# A nanobody against a SocA-like Panacea domain protein

A phenylalanine on one of the target's loops sat at the heart of this site, surrounded by nanobody side chains. The target was an antitoxin SocA-like Panacea domain-containing protein from Alphaproteobacteria, possibly just one domain of it.

Target sequence: MANNRVYPLWLVNTFLDKYGANGDISHMKAQKLAYLTHGHWLQTHDEPFLSENPQVWTYGPVFSTLYQDLKDYRNEIISHPVVFAFDDDPENPTRVTDPEIVSVVEKVWKKYGKCSGTSLSDLTHAPNSPWSEMAKKYNYRVPKGLEIPVDLIKKHYRTQVPSLD

Starting nanobody (VHH): QVQLVESGGGSVQAGGSLRLSCAASGVTLSEKAMGWFRQAPGKQREFVAAIIYEGGVTYYADSVKGRFTITRDNAKNTMYLQMDSLKPEDTAVYYCNAKDYSSREPRYDYWGQGTQVTVSS

Folding the sequences together gives this model.
Amino acid sequence: MANNRVYPLWLVNTFLDKYGANGDISHMKAQKLAYLTHGHWLQTHDEPFLSENPQVWTYGPVFSTLYQDLKDYRNEIISHPVVFAFDDDPENPTRVTDPEIVSVVEKVWKKYGKCSGTSLSDLTHAPNSPWSEMAKKYNYRVPKGLEIPVDLIKKHYRTQVPSLD
Amino acid sequence: QVQLVESGGGSVQAGGSLRLSCAASGVTLSEKAMGWFRQAPGKQREFVAAIIYEGGVTYYADSVKGRFTITRDNAKNTMYLQMDSLKPEDTAVYYCNAKDYSSREPRYDYWGQGTQVTVSS
Repeated sequence: MANNRVYPLWLVNTFLDKYGANGDISHMKAQKLAYLTHGHWLQTHDEPFLSENPQVWTYGPVFSTLYQDLKDYRNEIISHPVVFAFDDDPENPTRVTDPEIVSVVEKVWKKYGKCSGTSLSDLTHAPNSPWSEMAKKYNYRVPKGLEIPVDLIKKHYRTQVPSLD
Repeated sequence: QVQLVESGGGSVQAGGSLRLSCAASGVTLSEKAMGWFRQAPGKQREFVAAIIYEGGVTYYADSVKGRFTITRDNAKNTMYLQMDSLKPEDTAVYYCNAKDYSSREPRYDYWGQGTQVTVSS
């Protein structure tokens, strides 16, 4: 019954609403911020809040629906929330308002917000990262669409990543 | 030339079922965000369900969740709405909609002509 989860774009819109004006948020950085929020959420929660798992892509973990939403920005800075295809009001793009999720967003930004997308990519490619474990399992010949399982991310974040608190 | 043609509407008693179809031409459904909207007399058009992205991720309005199922048959370039446990409140004209994913430009909405669904008590 956990099928009313947050879409990755809505999470990114919370970052963009709060920090987009000065946050230097590219598509790559948005992907990494969403992934880090997903991972840190799993440090303290058994169930994910996002509607999909990240996938193993060349430049690290990627939420495929978020890629489709942001690909037209290419490598440009995204300064404002992005309209979801089915938003009722294009002038008011959907974003996450749940205080518990927003708290994690704020902590993730405090820790990682000044990092470049490139440095965050390096972090998510690190040896023994969930991405690296999946890539190694498939001898670096990863099937299209291969997801990184929740349990792998949860184990990594609970055992190898410091708490945000 | 893009055309969206709805079919499957009609009259049914409360508790009954209907299946709507939206056949598309001039556009490939798997490349669009596809959805169903409905409009009852005197009310604003409201979102019902959507299926988007290559993987077919689905979205539902709270009022229909658990009762309606949206699906897509890419081979037939057709989207469906299975409507079960229908209520008089579901009475409306149902519209098929297609949108581009892109959020940088004004989105082009393609709309069907609508099909009437009437649910009698």

All structures and outcomes here were computed, so each verdict reflects a predicted interface and no laboratory measurement. Numbering runs sequentially along each chain, without an antibody scheme.

At the start, the target's Phe86 lay among the binder's Ala33, Phe37, Phe47, Ala50, Ile52 and Lys99. The binder's CDR2 and CDR3 also reached an acidic stretch of the target that included Asp69, Asp72 and Glu76. A script chose the changes, applying each set to the baseline, the best design up to that point.

## Trial 1: G35A

G35A ranked worse than the starting design. The binder's Gly35, in CDR1, only grazed the target's Phe86, and with alanine there the complex could not be modelled reliably. Even a methyl group may have intruded on the space the ring needed.

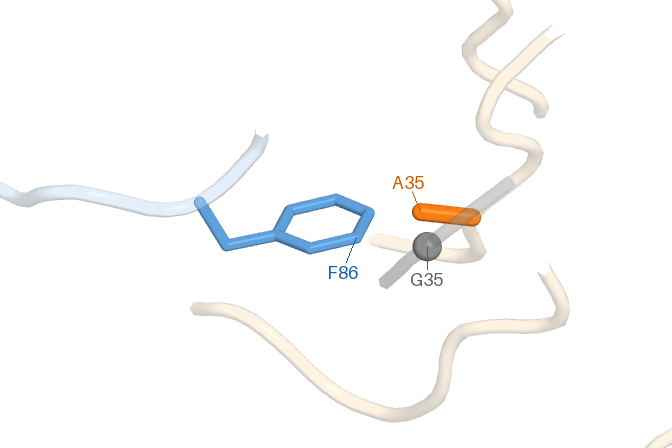
G35A beside the target's Phe86, with the old side chain in gray, the new one in orange and the target in blue. In every panel, a dashed line is a polar contact in that particular model; the text counts only contacts that most of the models share.

## Trial 2: K99Y

With K99Y, the modelled interaction got much weaker. Lys99 in the binder's CDR3 had rested against the target's Ala85 and Phe86, while the variant had no dependable placement. Lysine's slender, flexible chain can line a pocket, and a rigid ring was probably harder to fit.

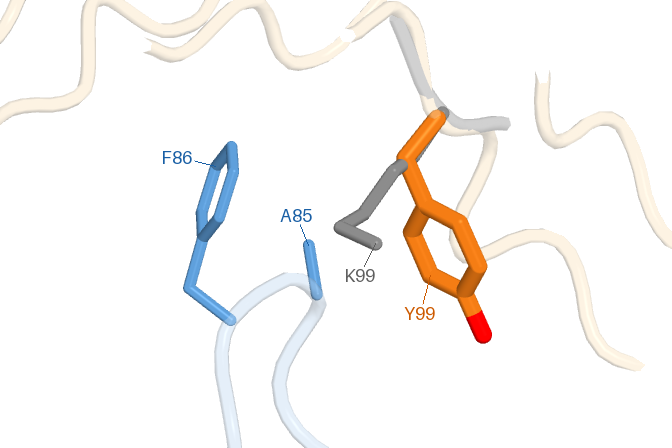
K99Y overlaid on the earlier design's pose, near the target's Ala85 and Phe86.

## Trial 3: A33W/A50F/R107I

A33W/A50F/R107I was predicted to diminish binding sharply. The binder's two alanines had touched the target's Phe86, and its Arg107 in CDR3 had hydrogen-bonded to the target backbone at Phe84 and Ala85. No convincing complex emerged. Crowding by the new rings and loss of those bonds were both plausible causes.

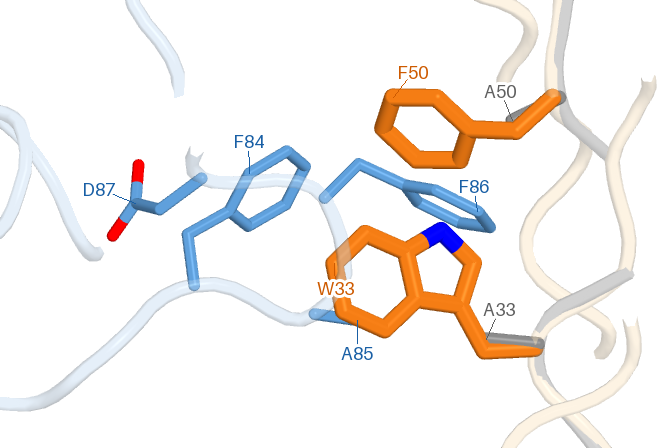
A33W and A50F superimposed on the earlier pose, with target residues Phe84 to Asp87.

## Trial 4: R104S

R104S weakened the modelled interaction. Arg104 in the binder's CDR3 had lain against the target's Asp72 and Tyr73, hydrogen-bonded to the Asp72 backbone and formed a salt bridge with Glu76. Serine offers neither that reach nor that charge, which may explain why the variant's placement became uncertain.

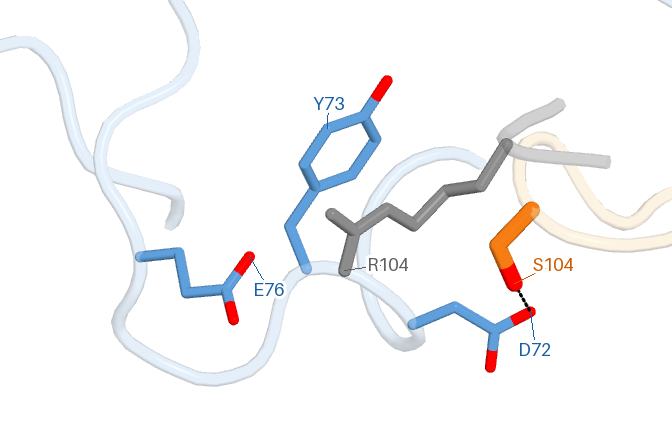
R104S with the target's Asp72, Tyr73 and Glu76.

## Trial 5: S102D/S103G/R104L

The CDR3 variant S102D/S103G/R104L ranked far worse. The original residues had hydrogen-bonded to the target's Asp72 and the backbone of Asp69, and formed the salt bridge to Glu76. The variant gave no trustworthy structure. Adding a negative charge and removing a positive one probably suited this acidic surface poorly, though no single change could be blamed.

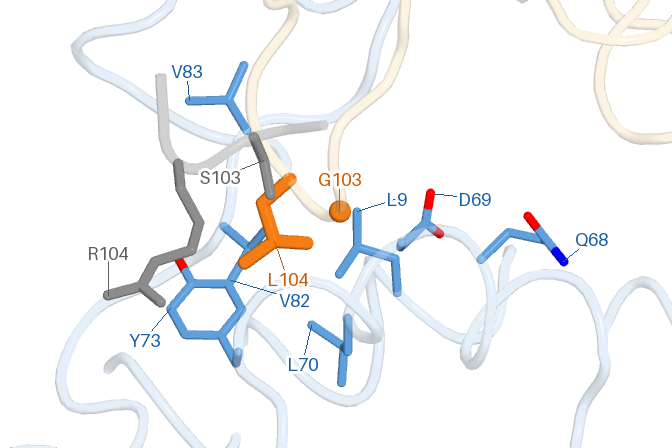
R104L and S103G laid onto the earlier pose, near target residues including Asp69, Tyr73 and Val83.

## Trial 6: Y53L

Y53L was predicted to diminish binding. The binder's Tyr53, in CDR2, had lain along the target helix at Thr65, Gln68 and Asp69, hydrogen-bonding to Asp69. Leucine keeps a hydrophobic surface but cannot make that side-chain bond, and the model no longer placed the binder with confidence.

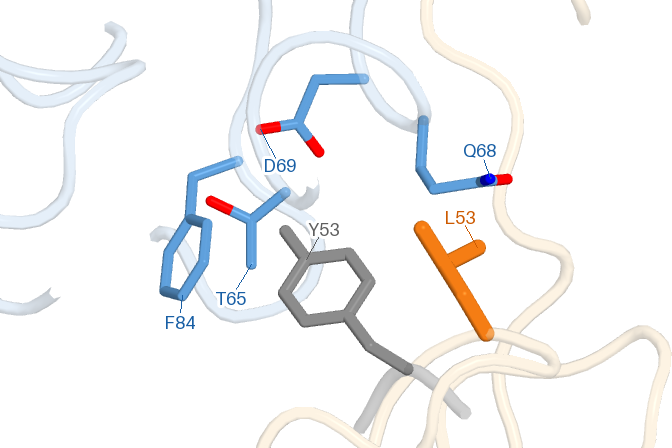
Y53L with the target's Thr65, Gln68, Asp69 and Phe84.

## Trial 7: Y53I

Y53I ranked below the baseline. Isoleucine branches closer to the backbone than leucine, but it likewise lacks tyrosine's flat ring and hydroxyl. The binder's position was again unresolved, perhaps because it had lost its hold on the target's Asp69 and the adjoining helix.

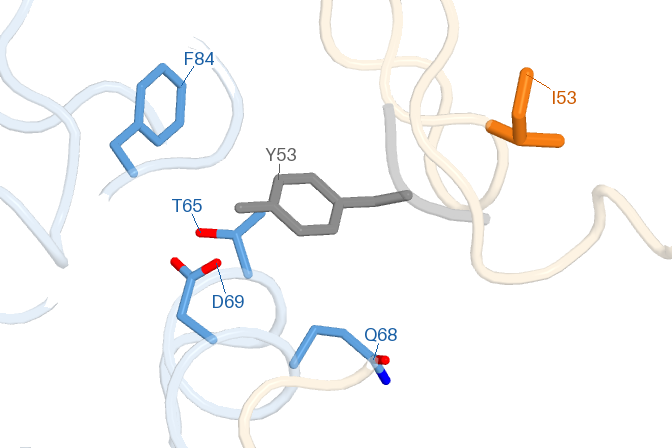
Y53I overlaid on the earlier pose, beside the target's Thr65, Gln68, Asp69 and Phe84.

## Trial 8: S102K

The modelled interaction got weaker with S102K. The binder's Ser102 had hydrogen-bonded to the target's Asp72, and although lysine might seem a natural partner for aspartate, no reliable complex formed. The position may have needed a short polar side chain more than a complementary charge.

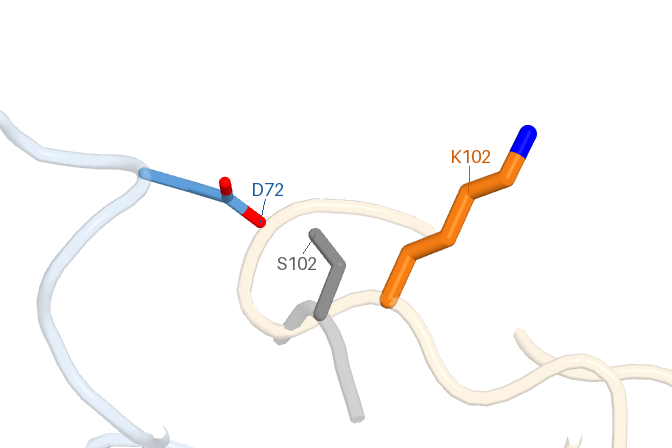
S102K next to the target's Asp72.

## Trial 9: Y53V

Y53V ranked worse and left the binding geometry in doubt. Valine offered still less surface to the target's Thr65, Gln68 and Asp69. Together, the aliphatic replacements suggested that hydrophobicity was not enough, without separating the value of tyrosine's ring from that of its hydroxyl.

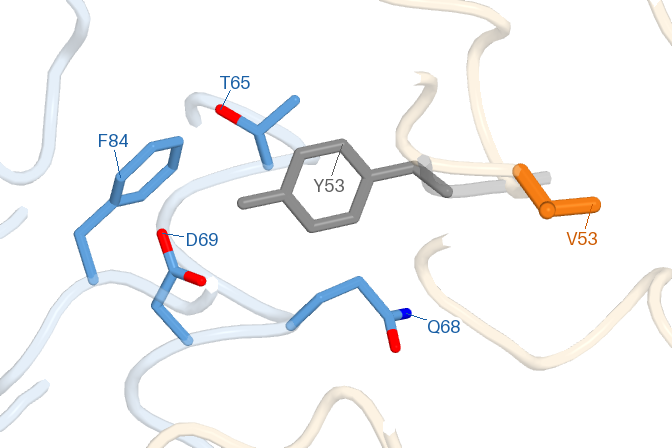
Y53V superimposed on the earlier pose, with the target's Thr65, Gln68, Asp69 and Phe84.

## Trial 10: S103G

S103G was predicted to boost binding and became the baseline. The binder's Ser103 had hydrogen-bonded to the backbone of the target's Asp69, and glycine made a backbone-to-backbone bond with the same residue. Elsewhere, the binder's Ile52 met the target's Tyr7, while Tyr59 touched the target's Asn4 and the Tyr60 backbone hydrogen-bonded to it. Glycine's flexibility may have let the whole nanobody settle more closely.

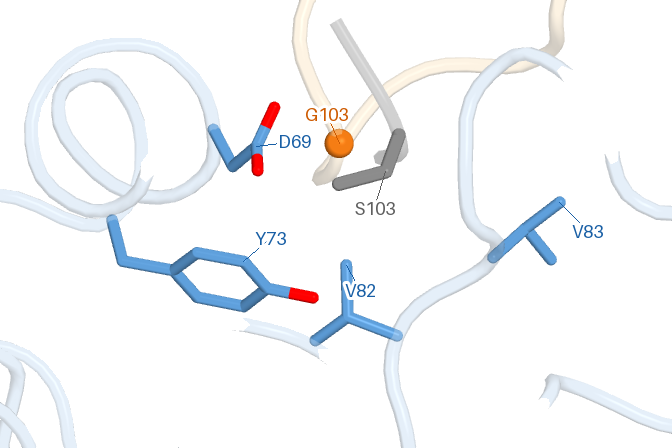
S103G with the target's Asp69, Tyr73, Val82 and Val83.

## Trial 11: E105N

E105N ranked far worse than the new baseline. Neither glutamate nor asparagine at this CDR3 position touched the target consistently. Yet the binder's Ile52 lost the target's Tyr7, and its Tyr59 lost Asn4 and Trp10. The effect seemed indirect, and local contacts did not explain it.

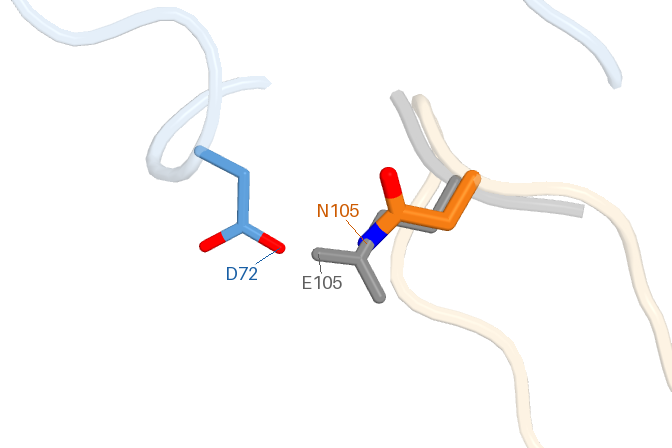
E105N and the target's Asp72.

## Trial 12: A33P

A33P made the modelled interaction stronger and was carried forward. Alanine at this CDR1 position had contacted only the target's Phe86, whereas proline reached Ala85 too. Its compact ring probably added nonpolar surface without crowding, and may have steadied the loop. The gain came despite the binder's Lys65 losing touch with the target's Asn4.

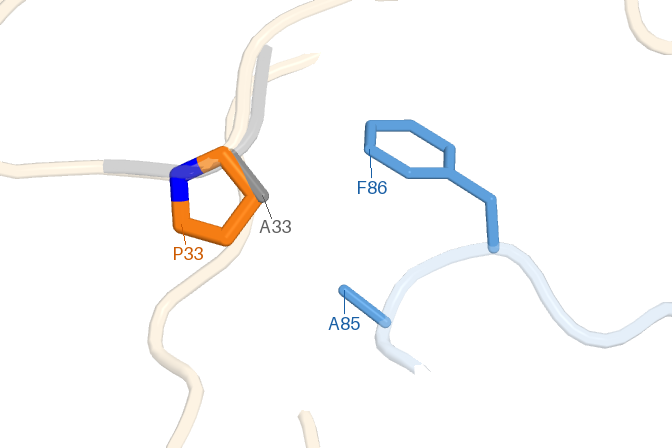
A33P against the target's Ala85 and Phe86.

## Trial 13: P106T

P106T ranked about level with the baseline and was not kept. Neither residue at this CDR3 position engaged the target steadily. The binder's Lys65 gained contact with the target's Asn3, but Tyr101 left the target's Val83, and Arg107 lost its bonds to the Phe84 and Ala85 backbone. Those shifts alone did not explain the unchanged rank.

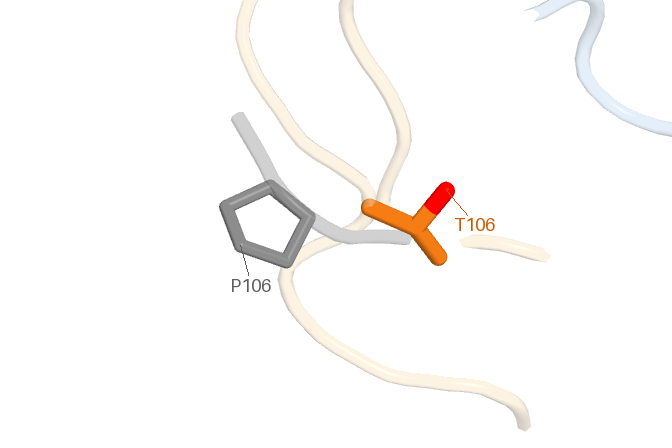
P106T, with no target residue close enough to draw.

## Trial 14: G103S/E105Y/R107Y

G103S/E105Y/R107Y greatly weakened the modelled interaction, leaving no credible arrangement of the chains. It undid the glycine at the target's Asp69 and put a ring at position 105, which had no regular target partner. It also removed the binder's Arg107, by now bonded to the target backbone at Phe84, Ala85 and Asp87. The individual costs could not be separated.

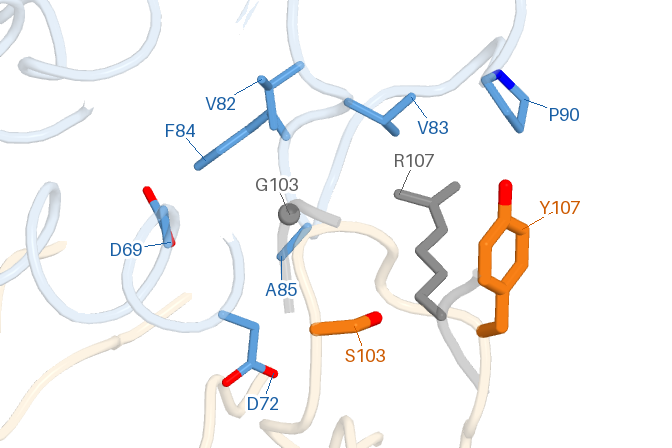
R107Y and G103S laid onto the earlier pose, near target residues including Asp69, Phe84 and Ala85.

## Trial 15: R107F

R107F was predicted to diminish binding severely. The binder's arginine had leaned on the target's Ala85 and hydrogen-bonded to the backbone of Phe84, Ala85 and Asp87, while phenylalanine made no lasting contact. Despite its nonpolar side chains, this target loop apparently needed a partner able to donate hydrogen bonds to its backbone.

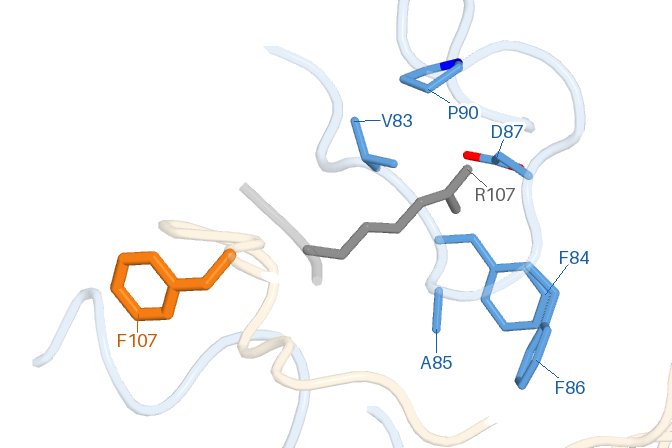
R107F with the target's Val83 to Asp87 and Pro90.

## Trial 16: G55A/R104K/E105N

G55A/R104K/E105N ranked better and became the baseline. In the binder's CDR2, Ala55 brushed the target's Glu52, Ser64 and Thr65, where glycine had made no regular contact. Lys104 kept arginine's contacts with the target's Asp72 and Tyr73 and the Glu76 salt bridge, but not the backbone hydrogen bond. The binder's Ser102 stopped pressing against Asp72, though it still hydrogen-bonded there.

Asn105 stayed clear of the target. It had fared badly alone on an earlier baseline, so its effect may have depended on context. No single change could be credited with the gain.

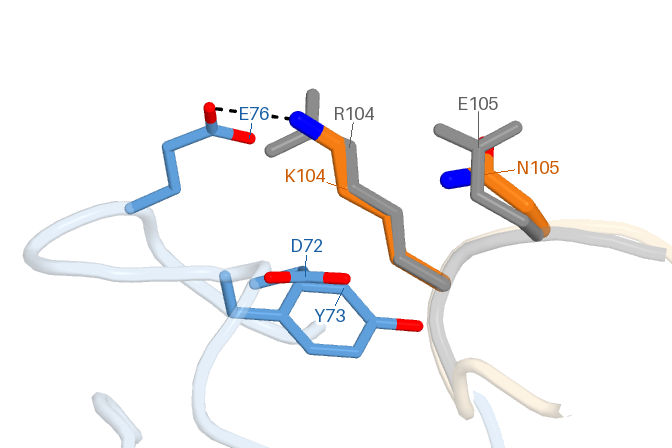
R104K and E105N with the target's Asp72, Tyr73 and Glu76.

## Trial 17: G35W/Y101F/R107V

With G35W/Y101F/R107V, the modelled interaction became far weaker, and the complex could not be placed reliably. Tryptophan added bulk where the binder's Gly35 had skimmed the target's Phe86. Tyr101 in the binder's CDR3 had touched the target's Asp69, Val83, Phe84 and Ala85, and phenylalanine lacks the hydroxyl for its bond to the Val83 backbone. Valine could not replace Arg107's hydrogen bonds either. Any of these might have contributed.

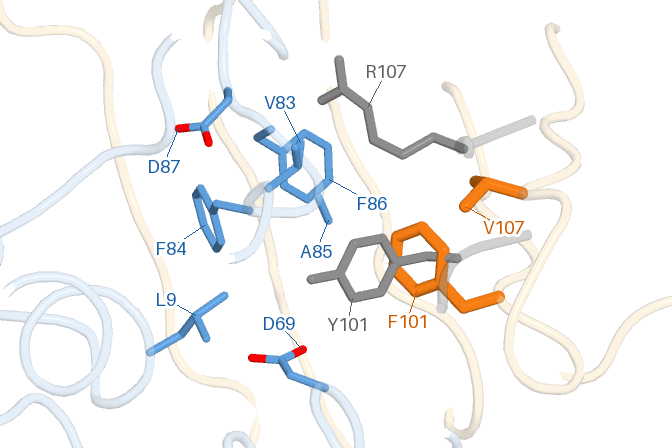
Y101F and R107V overlaid on the earlier pose, near target residues including Asp69 and Val83 to Asp87.

## What this target wants from a binder

The best design came from trial 16 and carried A33P/G55A/S103G/R104K/E105N. It ranked far better than the start, with a confidently predicted interface.

Final sequence: QVQLVESGGGSVQAGGSLRLSCAASGVTLSEKPMGWFRQAPGKQREFVAAIIYEAGVTYYADSVKGRFTITRDNAKNTMYLQMDSLKPEDTAVYYCNAKDYSGKNPRYDYWGQGTQVTVSS

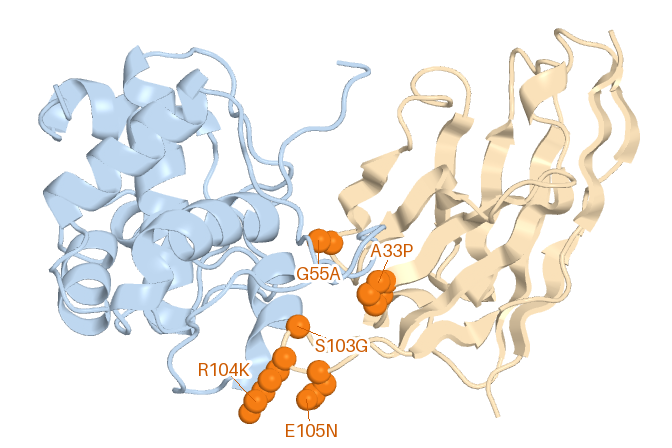
The final complex, with the target in pale blue, the binder in pale orange and side chains that differ from the start as orange spheres.

The predictions favored a snug pocket for the target's Phe86, lined by the binder's Pro33, Phe37, Phe47, Ala50, Ile52 and Lys99, with glycine at 35. Along the same target loop, they favored hydrogen-bond donors for the backbone, especially the binder's Arg107. Tyr101 played a similar role, though it was never changed alone.

Against the target's acidic stretch, the preferred binder residues were tyrosine at 53 and glycine at 103 for Asp69, a small serine at 102 for Asp72, and a long positive side chain at 104 for Glu76. The binder's Ile52, Val57, Tyr59, Tyr60 and Lys65 extended the interface across the target's N-terminal region.

The predictions argued against added bulk at binder position 35, a large ring at 99, aliphatic residues at 53, lysine at 102, and giving up the charge at 104 or the arginine at 107. Position 105 called for caution even without a steady contact of its own.